The target was the catalytic chain of aspartate carbamoyltransferase from Burkholderiaceae, or possibly one domain of it.

Target sequence: MTTTKRIVQTQQDFLLAAMATLGMTQTEFAKRLSVADKTLEKWLAPTGGADFTALPDVVWTFVREILAWSEKKG

The site combined helical surfaces, where nonpolar side chains lay beside acidic ones, with neighbouring loops. The binder was an antibody Fv, numbered sequentially along each chain.

Starting design: VH: EVQLVESGGGLVQPGRSLRLSCAASGFEFKYATLHWVRQVPGKGLEWVSGIKPYDRIIGYVKSVKGRFTISRDNAKNSLYLQMNSLRAEDTALYYCVKAMLTFDGTYYLDSWGQGTLVTVSS VL: DIQMTQSPSTLSASVGDRVTITCRASQSIYDDLAWYQQKPGKAPKFLIYKASKLYRGTPSRFSGSGDGTEFSLTISSLQPDDFATYYCLEAYTEFYTFGQGTKVEIK

The predicted pose of the binder on its target:
Amino acid sequence: MTTTKRIVQTQQDFLLAAMATLGMTQTEFAKRLSVADKTLEKWLAPTGGADFTALPDVVWTFVREILAWSEKKG
Amino acid sequence: EVQLVESGGGLVQPGRSLRLSCAASGFEFKYATLHWVRQVPGKGLEWVSGIKPYDRIIGYVKSVKGRFTISRDNAKNSLYLQMNSLRAEDTALYYCVKAMLTFDGTYYLDSWGQGTLVTVSS
Amino acid sequence: DIQMTQSPSTLSASVGDRVTITCRASQSIYDDLAWYQQKPGKAPKFLIYKASKLYRGTPSRFSGSGDGTEFSLTISSLQPDDFATYYCLEAYTEFYTFGQGTKVEIK
Repeated sequence: MTTTKRIVQTQQDFLLAAMATLGMTQTEFAKRLSVADKTLEKWLAPTGGADFTALPDVVWTFVREILAWSEKKG
Repeated sequence: EVQLVESGGGLVQPGRSLRLSCAASGFEFKYATLHWVRQVPGKGLEWVSGIKPYDRIIGYVKSVKGRFTISRDNAKNSLYLQMNSLRAEDTALYYCVKAMLTFDGTYYLDSWGQGTLVTVSS
Repeated sequence: DIQMTQSPSTLSASVGDRVTITCRASQSIYDDLAWYQQKPGKAPKFLIYKASKLYRGTPSRFSGSGDGTEFSLTISSLQPDDFATYYCLEAYTEFYTFGQGTKVEIK
């Protein structure tokens, strides 16, 4: 669901964009997050699908901190 | 290093079609959000269209809606713009552009190709 | 739709000058503002994001400020490499609107 307001994105959009920005494969990103490959797969699964799991708030925050740190190291 | 190389531009008559291509390397193409931005020679920049992973189209600038179609092919690491019913005002240098996500969730246009020139003239 | 207005349109300056360019948004875009540098025949180069954060590789003489509707780009001591056209961009939407550009040229 796209809007004209300040950033409304799905958890899938957020995670994919983070991987693209950080230059990580899915396996590398799962390792960076200290989760199993399968856990990340479930977070990336289509909303409403059988394999979908909602992204915990603590993981949203962790990914934001990883991005912030990557921007500073730059 | 990120590289974006556009091709497919040229001189065409009004009402004709062109297909632009952008070959990408140096990043995980399938995860990236990609855009076309154009610039009339000697003038400013105009966003044309964008596409997210899984072929989710962001949209089109009003003047091209219904005439242009953005697409991607992850197997070929390529972004495309199909331009139909071309008009003189579509004359511009067309850039392929990659977005980056910042920590606060905002997308910025961080990497640009050198562009491919489209000239629409009788 | 968001409009982005830059001023001045053209700015004449000498090497060593402090240069300031402004950008105004037609509505609040918070700090979702980027700056780009473009030289003739080249693609725009990403300089600053989030109004004030330097993209990697941007020389430290560049700085950005502002939030809401008023933004500025400052070059503390203009170098020969800095003569170019500068564009602001709103990133509040994913439909991106650019300013009209400011040409910085040699006095």

No experiments were involved: all structures and binding effects were computed. Each candidate was built on, and compared with, the best design so far, called the parent.

The first candidate combined heavy-chain Y54->M in CDR-H2 and F103->D in CDR-H3. Y54 had rested on target L16, while F103 lay against target L67, A68 and E71. Modelled binding was impaired. M54 made no lasting contact, and D103 kept a backbone hydrogen bond to E71 but brought like charges together. Either could have outweighed the salt bridges gained elsewhere.

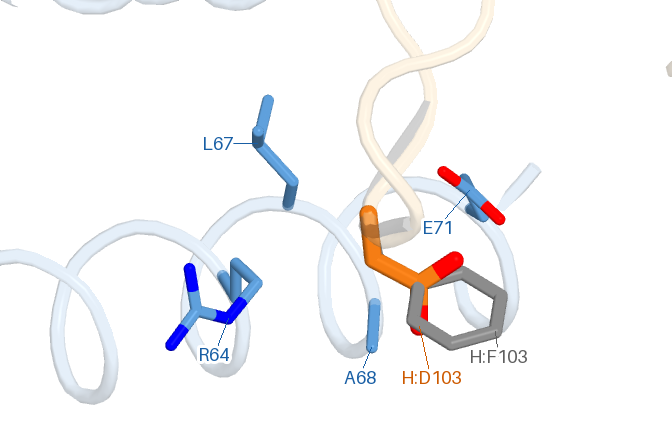
Heavy-chain F103->D near target R64, L67, A68 and E71, with the old side chain gray, the new one orange and target residues blue. These views use one predicted model apiece and draw its polar contacts as dashes; the description keeps to bonds found in a majority of the models.

Heavy-chain A32->W and Y107->R came with light-chain Y30->S. A32 had grazed target A20, Y107 had hydrogen-bonded to target Q9 and packed against A17, and Y30 had no stable partner. Predicted affinity fell. In a different pose, W32 covered target L16 and A20, while R107 and S30 only brushed the target. The added bulk or lost tyrosine contacts may have displaced the binder.

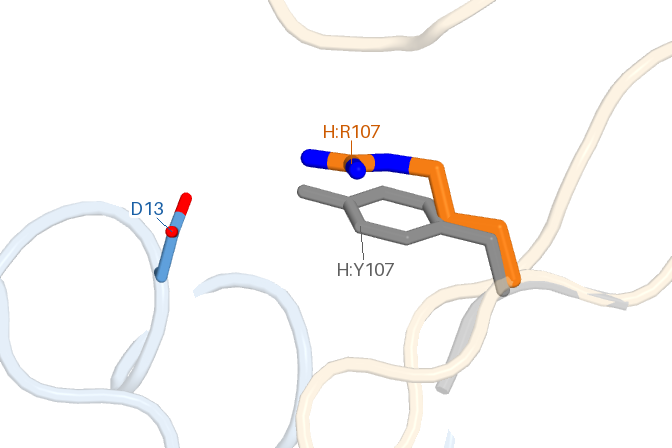
Heavy-chain Y107->R near target D13, with the old binder laid onto the new pose.

Next came heavy-chain Y31->R, G105->P and T106->G. Y31, in CDR-H1, had covered target L16, M19, A20 and T25 and hydrogen-bonded to the Q26 backbone; the other two skimmed the target's N-terminal loop. Computed recognition was far poorer than the parent's. No reliable pose emerged, perhaps because a charge met a largely nonpolar patch or CDR-H3 changed shape.

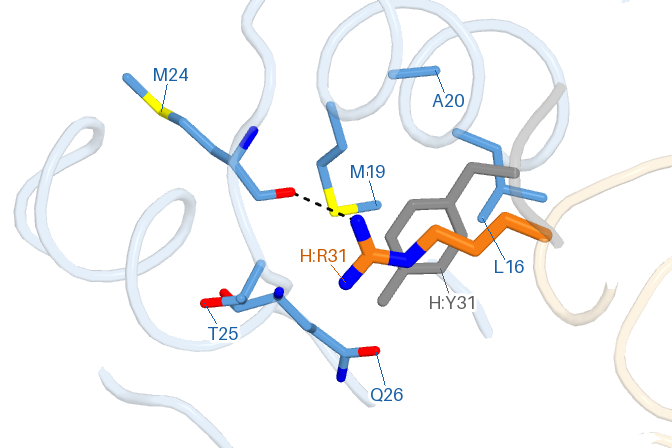
Heavy-chain Y31->R with target L16, M19, A20, M24, T25 and Q26.

Heavy-chain T106->S and Y107->P were joined by light-chain K53->R. T106 had grazed target R6, Y107 had engaged target Q9 and A17, and K53 had no regular contact. The predicted verdict was a large loss. The complex could not be placed with confidence; proline, which restricts the backbone, may have distorted CDR-H3.

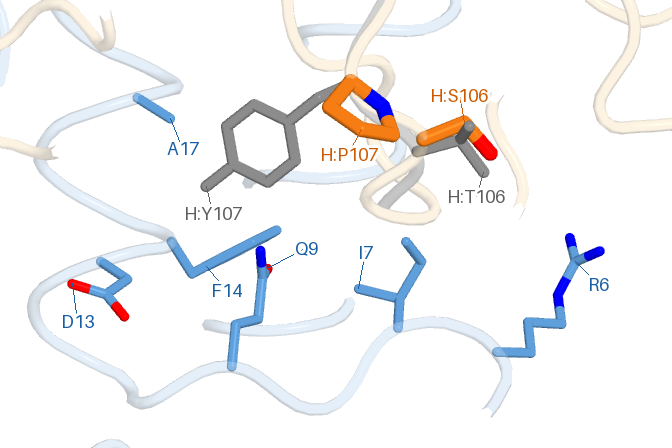
Heavy-chain Y107->P and T106->S, laid onto the earlier pose, with target R6, I7, Q9, D13, F14 and A17.

Heavy-chain L101->I altered a CDR-H3 residue nestled against target F14, A17, A18 and L67, its backbone hydrogen-bonded to T21. The computed call was a gain, and this became the parent. I101 kept all but the A18 contact, while heavy-chain K52 gained a salt bridge to target D13 and heavy-chain G105 a backbone hydrogen bond to target Q9. Branching nearer the backbone may have steadied the loop while preserving the hydrophobic fit.

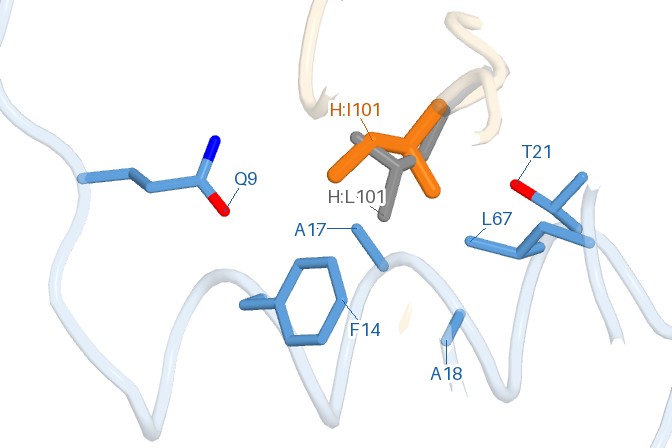
Heavy-chain L101->I with target Q9, F14, A17, A18, T21 and L67.

Heavy-chain I101->F and F103->Y were combined with light-chain Q27->T. I101 had sat against target F14, A17 and L67, F103 against target R64, L67 and A68, and Q27 had no steady partner. Binding appeared severely impaired in the model. No dependable pose was found. A ring at 101 might have been too bulky, though that edit was not isolated.

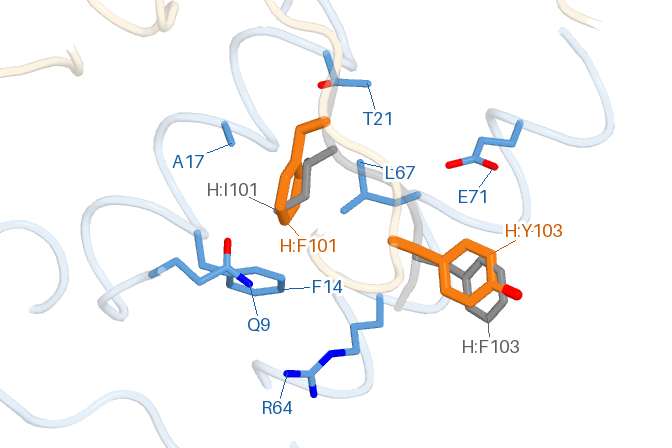
Heavy-chain I101->F and F103->Y with target Q9, F14, A17, T21, R64, L67 and E71.

Heavy-chain Y31->S removed the ring covering target L16, M19, A20 and T25. Predicted affinity held about steady, and the parent stayed. The pose shifted, and S31 hydrogen-bonded to target Q26, as did heavy-chain E28 and Y54. These polar contacts plausibly offset the lost packing.

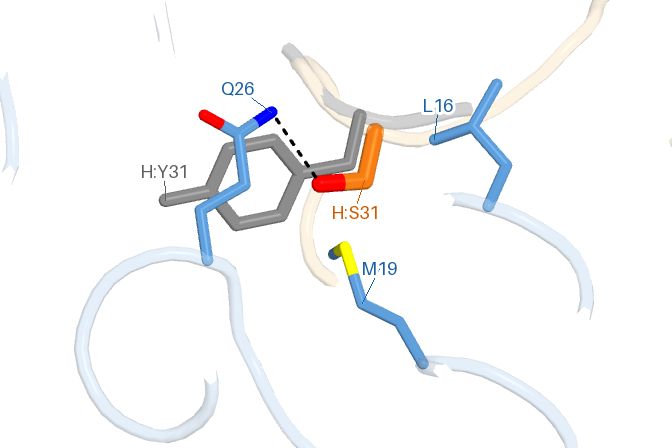
Heavy-chain Y31->S with target L16, M19 and Q26, the old binder laid onto the new pose.

Heavy-chain E28->Q neutralized a CDR-H1 residue that lightly touched target M24 and T25. Modelled recognition was poorer than the parent's. Q28 packed against M24, and the contacts did not explain the decline.

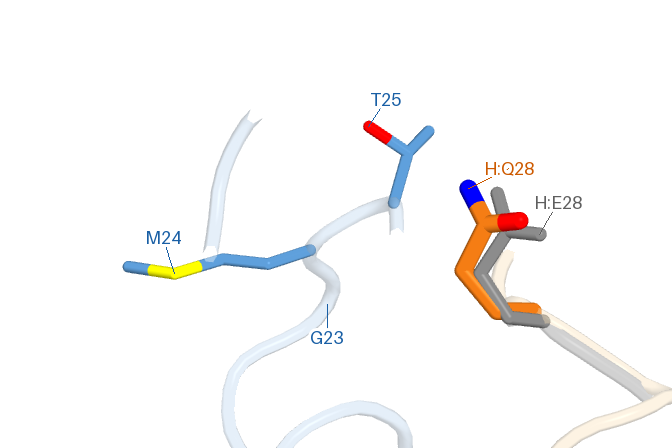
Heavy-chain E28->Q beside target G23, M24 and T25.

Heavy-chain F103->Y was paired with Y107->L. F103 had lain along target R64, L67 and A68, and Y107 on target A17. The prediction was a gain, and both edits were carried forward. Y103 preserved the packing and the backbone hydrogen bond to target E71, L107 only skimmed target Q9 and A17, and heavy-chain I101 reached target A18. A smaller residue at 107 may have let the loop settle, but neither edit was tested alone.

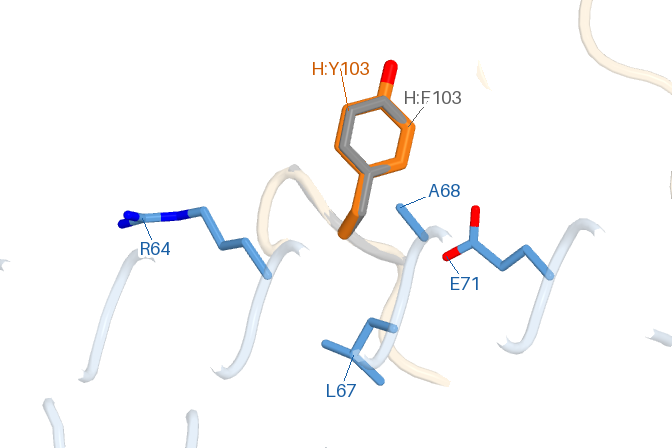
Heavy-chain F103->Y with target R64, L67, A68 and E71.

Heavy-chain P53->I accompanied light-chain Y49->H. P53 had touched target L16, and the framework residue Y49 had packed against and hydrogen-bonded to target E71. The computed call was a large loss. I53 still met L16, but heavy-chain Y54 no longer did, and H49 scarcely reached E71. New hydrogen bonds to target Q9 apparently could not compensate.

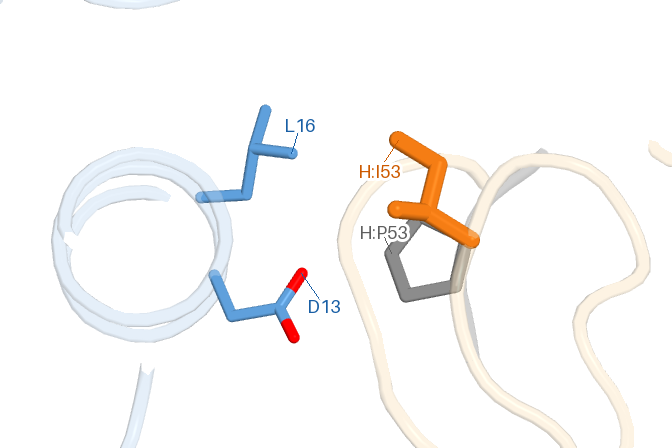
Heavy-chain P53->I near target D13 and L16.

Another candidate carried heavy-chain R56->L, Y103->W and L107->I. R56 had formed a salt bridge with target D13, Y103 had lain along target R64, L67 and A68, and L107 had grazed target Q9 and A17. Modelled binding was greatly weakened. L56 lost contact, W103 exchanged R64 for E71, and I107 stayed marginal. The missing salt bridge was a plausible cause.

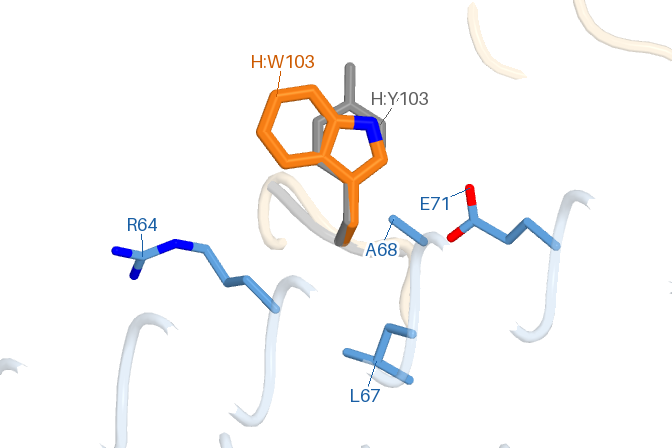
Heavy-chain Y103->W with target R64, L67, A68 and E71.

Heavy-chain Y31->K came with light-chain R56->T. Y31 had spanned the target's L16 patch through to T25 and Q26, and R56 had touched target G74. Predicted affinity fell sharply. The pose shifted: T56 hydrogen-bonded to the G74 backbone, while K31 kept target L16, M19 and A20 but lost T25 and Q26. Unlike serine, lysine may have put a charge on this patch without a compensating hydrogen bond.

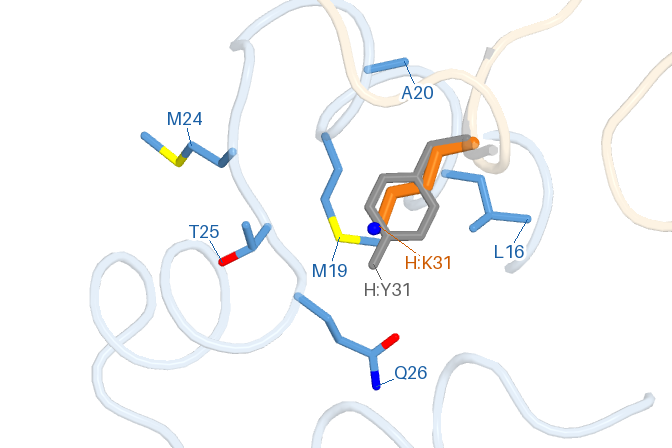
Heavy-chain Y31->K with target L16, M19, A20, M24, T25 and Q26.

Heavy-chain M100->R changed a CDR-H3 residue resting on target T21. Computed recognition roughly equalled the parent's, so the edit was set aside. R100 kept T21, hydrogen-bonded to target S70 and formed a salt bridge with E71. The cost of shedding water from these groups may have cancelled the benefit.

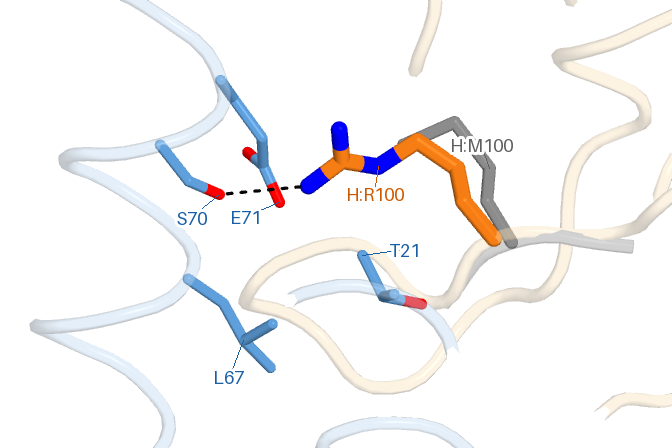
Heavy-chain M100->R with target T21, L67, S70 and E71.

Heavy-chain E28->Q and M100->R were then combined with light-chain K53->R. E28 had skimmed the target around M24, M100 had rested on target T21, and K53 had no stable contact. The predicted verdict was a gain, and all three entered the parent. Q28 packed against M24, R100 showed only the T21 contact, and R53 still had no partner. Heavy-chain Y103 and L107 gained packing on target E71 and Q9, respectively. Neither heavy-chain edit had helped alone, and the contacts did not single out a cause.

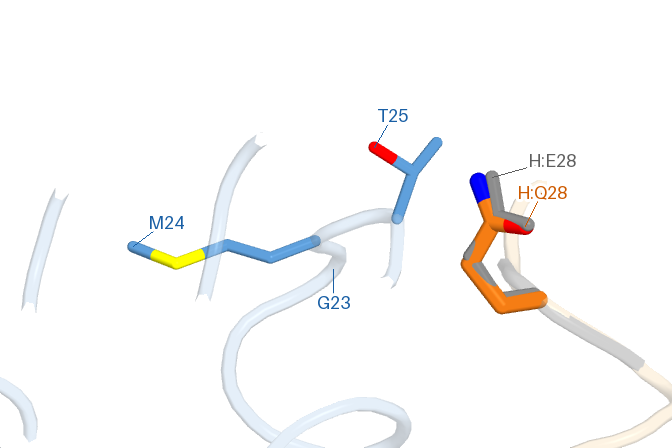
Heavy-chain E28->Q with target G23, M24 and T25.

Heavy-chain D55->N and L109->F, in CDR-H2 and CDR-H3, replaced residues with no lasting target contact. The computed call was essentially no change, and the parent stayed. Neither new residue engaged the target, which probably explained the result, although small CDR-H1 contacts shifted.

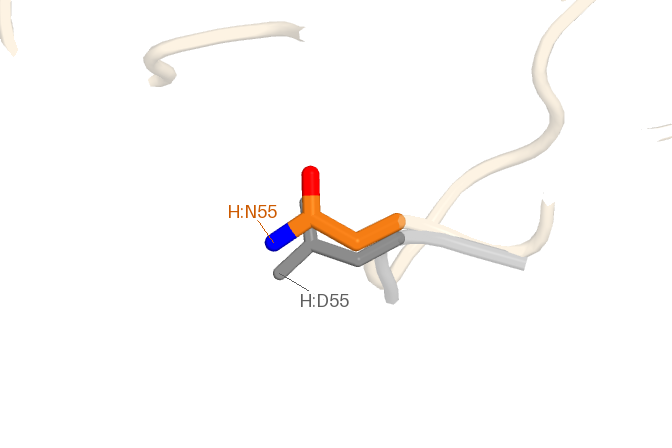
Heavy-chain D55->N, with no target residue close enough to draw.

Light-chain Y30->E and D31->W lay in CDR-L1, where Y30 had packed against target R6 and D31 had no steady partner. Modelled binding appeared about the same, and neither edit was kept. E30 formed a salt bridge with R6, while W31 stayed off the target. The charge pair seemingly just replaced the ring's contribution.

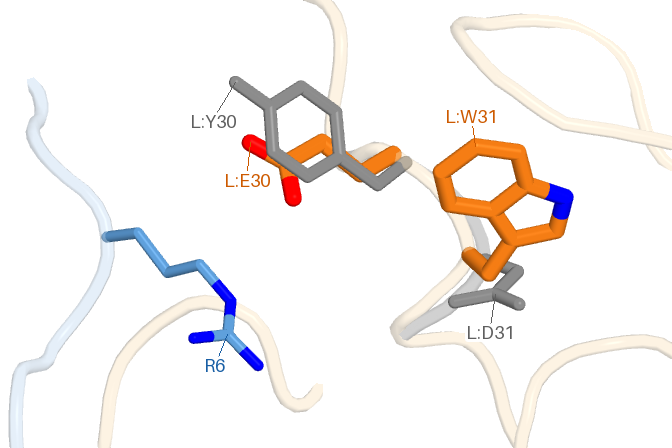
Light-chain Y30->E and D31->W near target R6.

Heavy-chain Y54->M and R100->Q were combined with light-chain Y49->W. Y54 had touched target L16, R100 target T21, and Y49 had hydrogen-bonded to target E71. Predicted affinity fell. Q100 kept T21, but M54 lost L16, and W49 packed against E71 without the hydrogen bond. CDR-H3 also lost packing on E71, so weaker contact at both L16 and E71 was a likely reason.

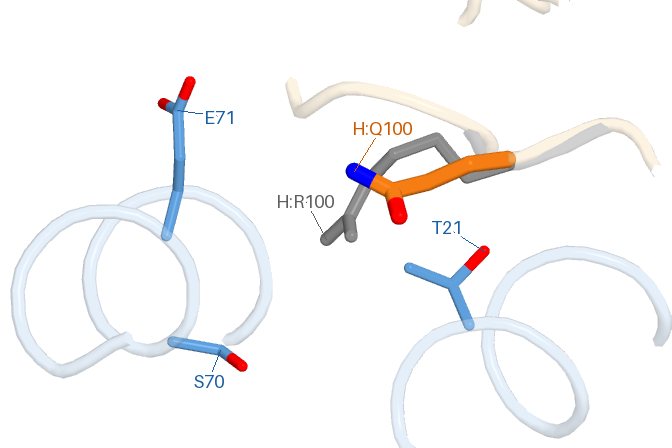
Heavy-chain R100->Q with target T21, S70 and E71.

The best design overall carried heavy-chain E28->Q, M100->R, L101->I, F103->Y and Y107->L, plus light-chain K53->R. It was predicted to bind far better than the start, with a confidently modelled interface.

Final design: VH: EVQLVESGGGLVQPGRSLRLSCAASGFQFKYATLHWVRQVPGKGLEWVSGIKPYDRIIGYVKSVKGRFTISRDNAKNSLYLQMNSLRAEDTALYYCVKARITYDGTLYLDSWGQGTLVTVSS VL: DIQMTQSPSTLSASVGDRVTITCRASQSIYDDLAWYQQKPGKAPKFLIYKASRLYRGTPSRFSGSGDGTEFSLTISSLQPDDFATYYCLEAYTEFYTFGQGTKVEIK

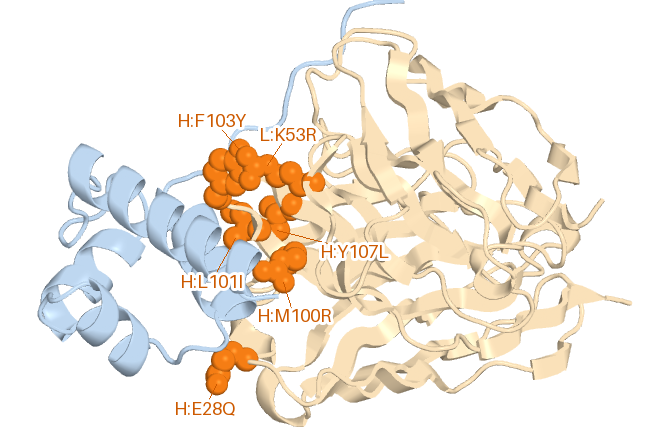
The whole final complex, with the target pale blue, the binder pale orange and side chains differing from the start as orange spheres.

The predictions favored a hydrophobic CDR-H3 core: isoleucine at heavy-chain 101 against target F14, A17, A18 and L67, and tyrosine at 103 along target L67, A68 and E71, with backbone hydrogen bonds to T21 and E71. Leucine suited heavy-chain 107 alongside Y103. Heavy-chain Y31, P53 and Y54 covered the target's L16 patch, although serine was tolerated at 31.

Around this core, the favored design paired heavy-chain K52 and R56 with target D13, light-chain D32 with target R6, and the hydrogen-bonding light-chain Y49 with target E71. Light-chain Y92 and E94 held the target's N-terminal loop. Extra salt bridges did not by themselves improve predicted binding, and heavy-chain Q28 and R100 were favored only together with light-chain R53.

The predictions argued against heavy-chain edits placing a positive charge at 31, an acid at 103, phenylalanine at 101 or proline at 105 or 107, and against replacing heavy-chain Y54, heavy-chain R56 or light-chain Y49. All of these were tried only in combination, so their individual costs remained uncertain.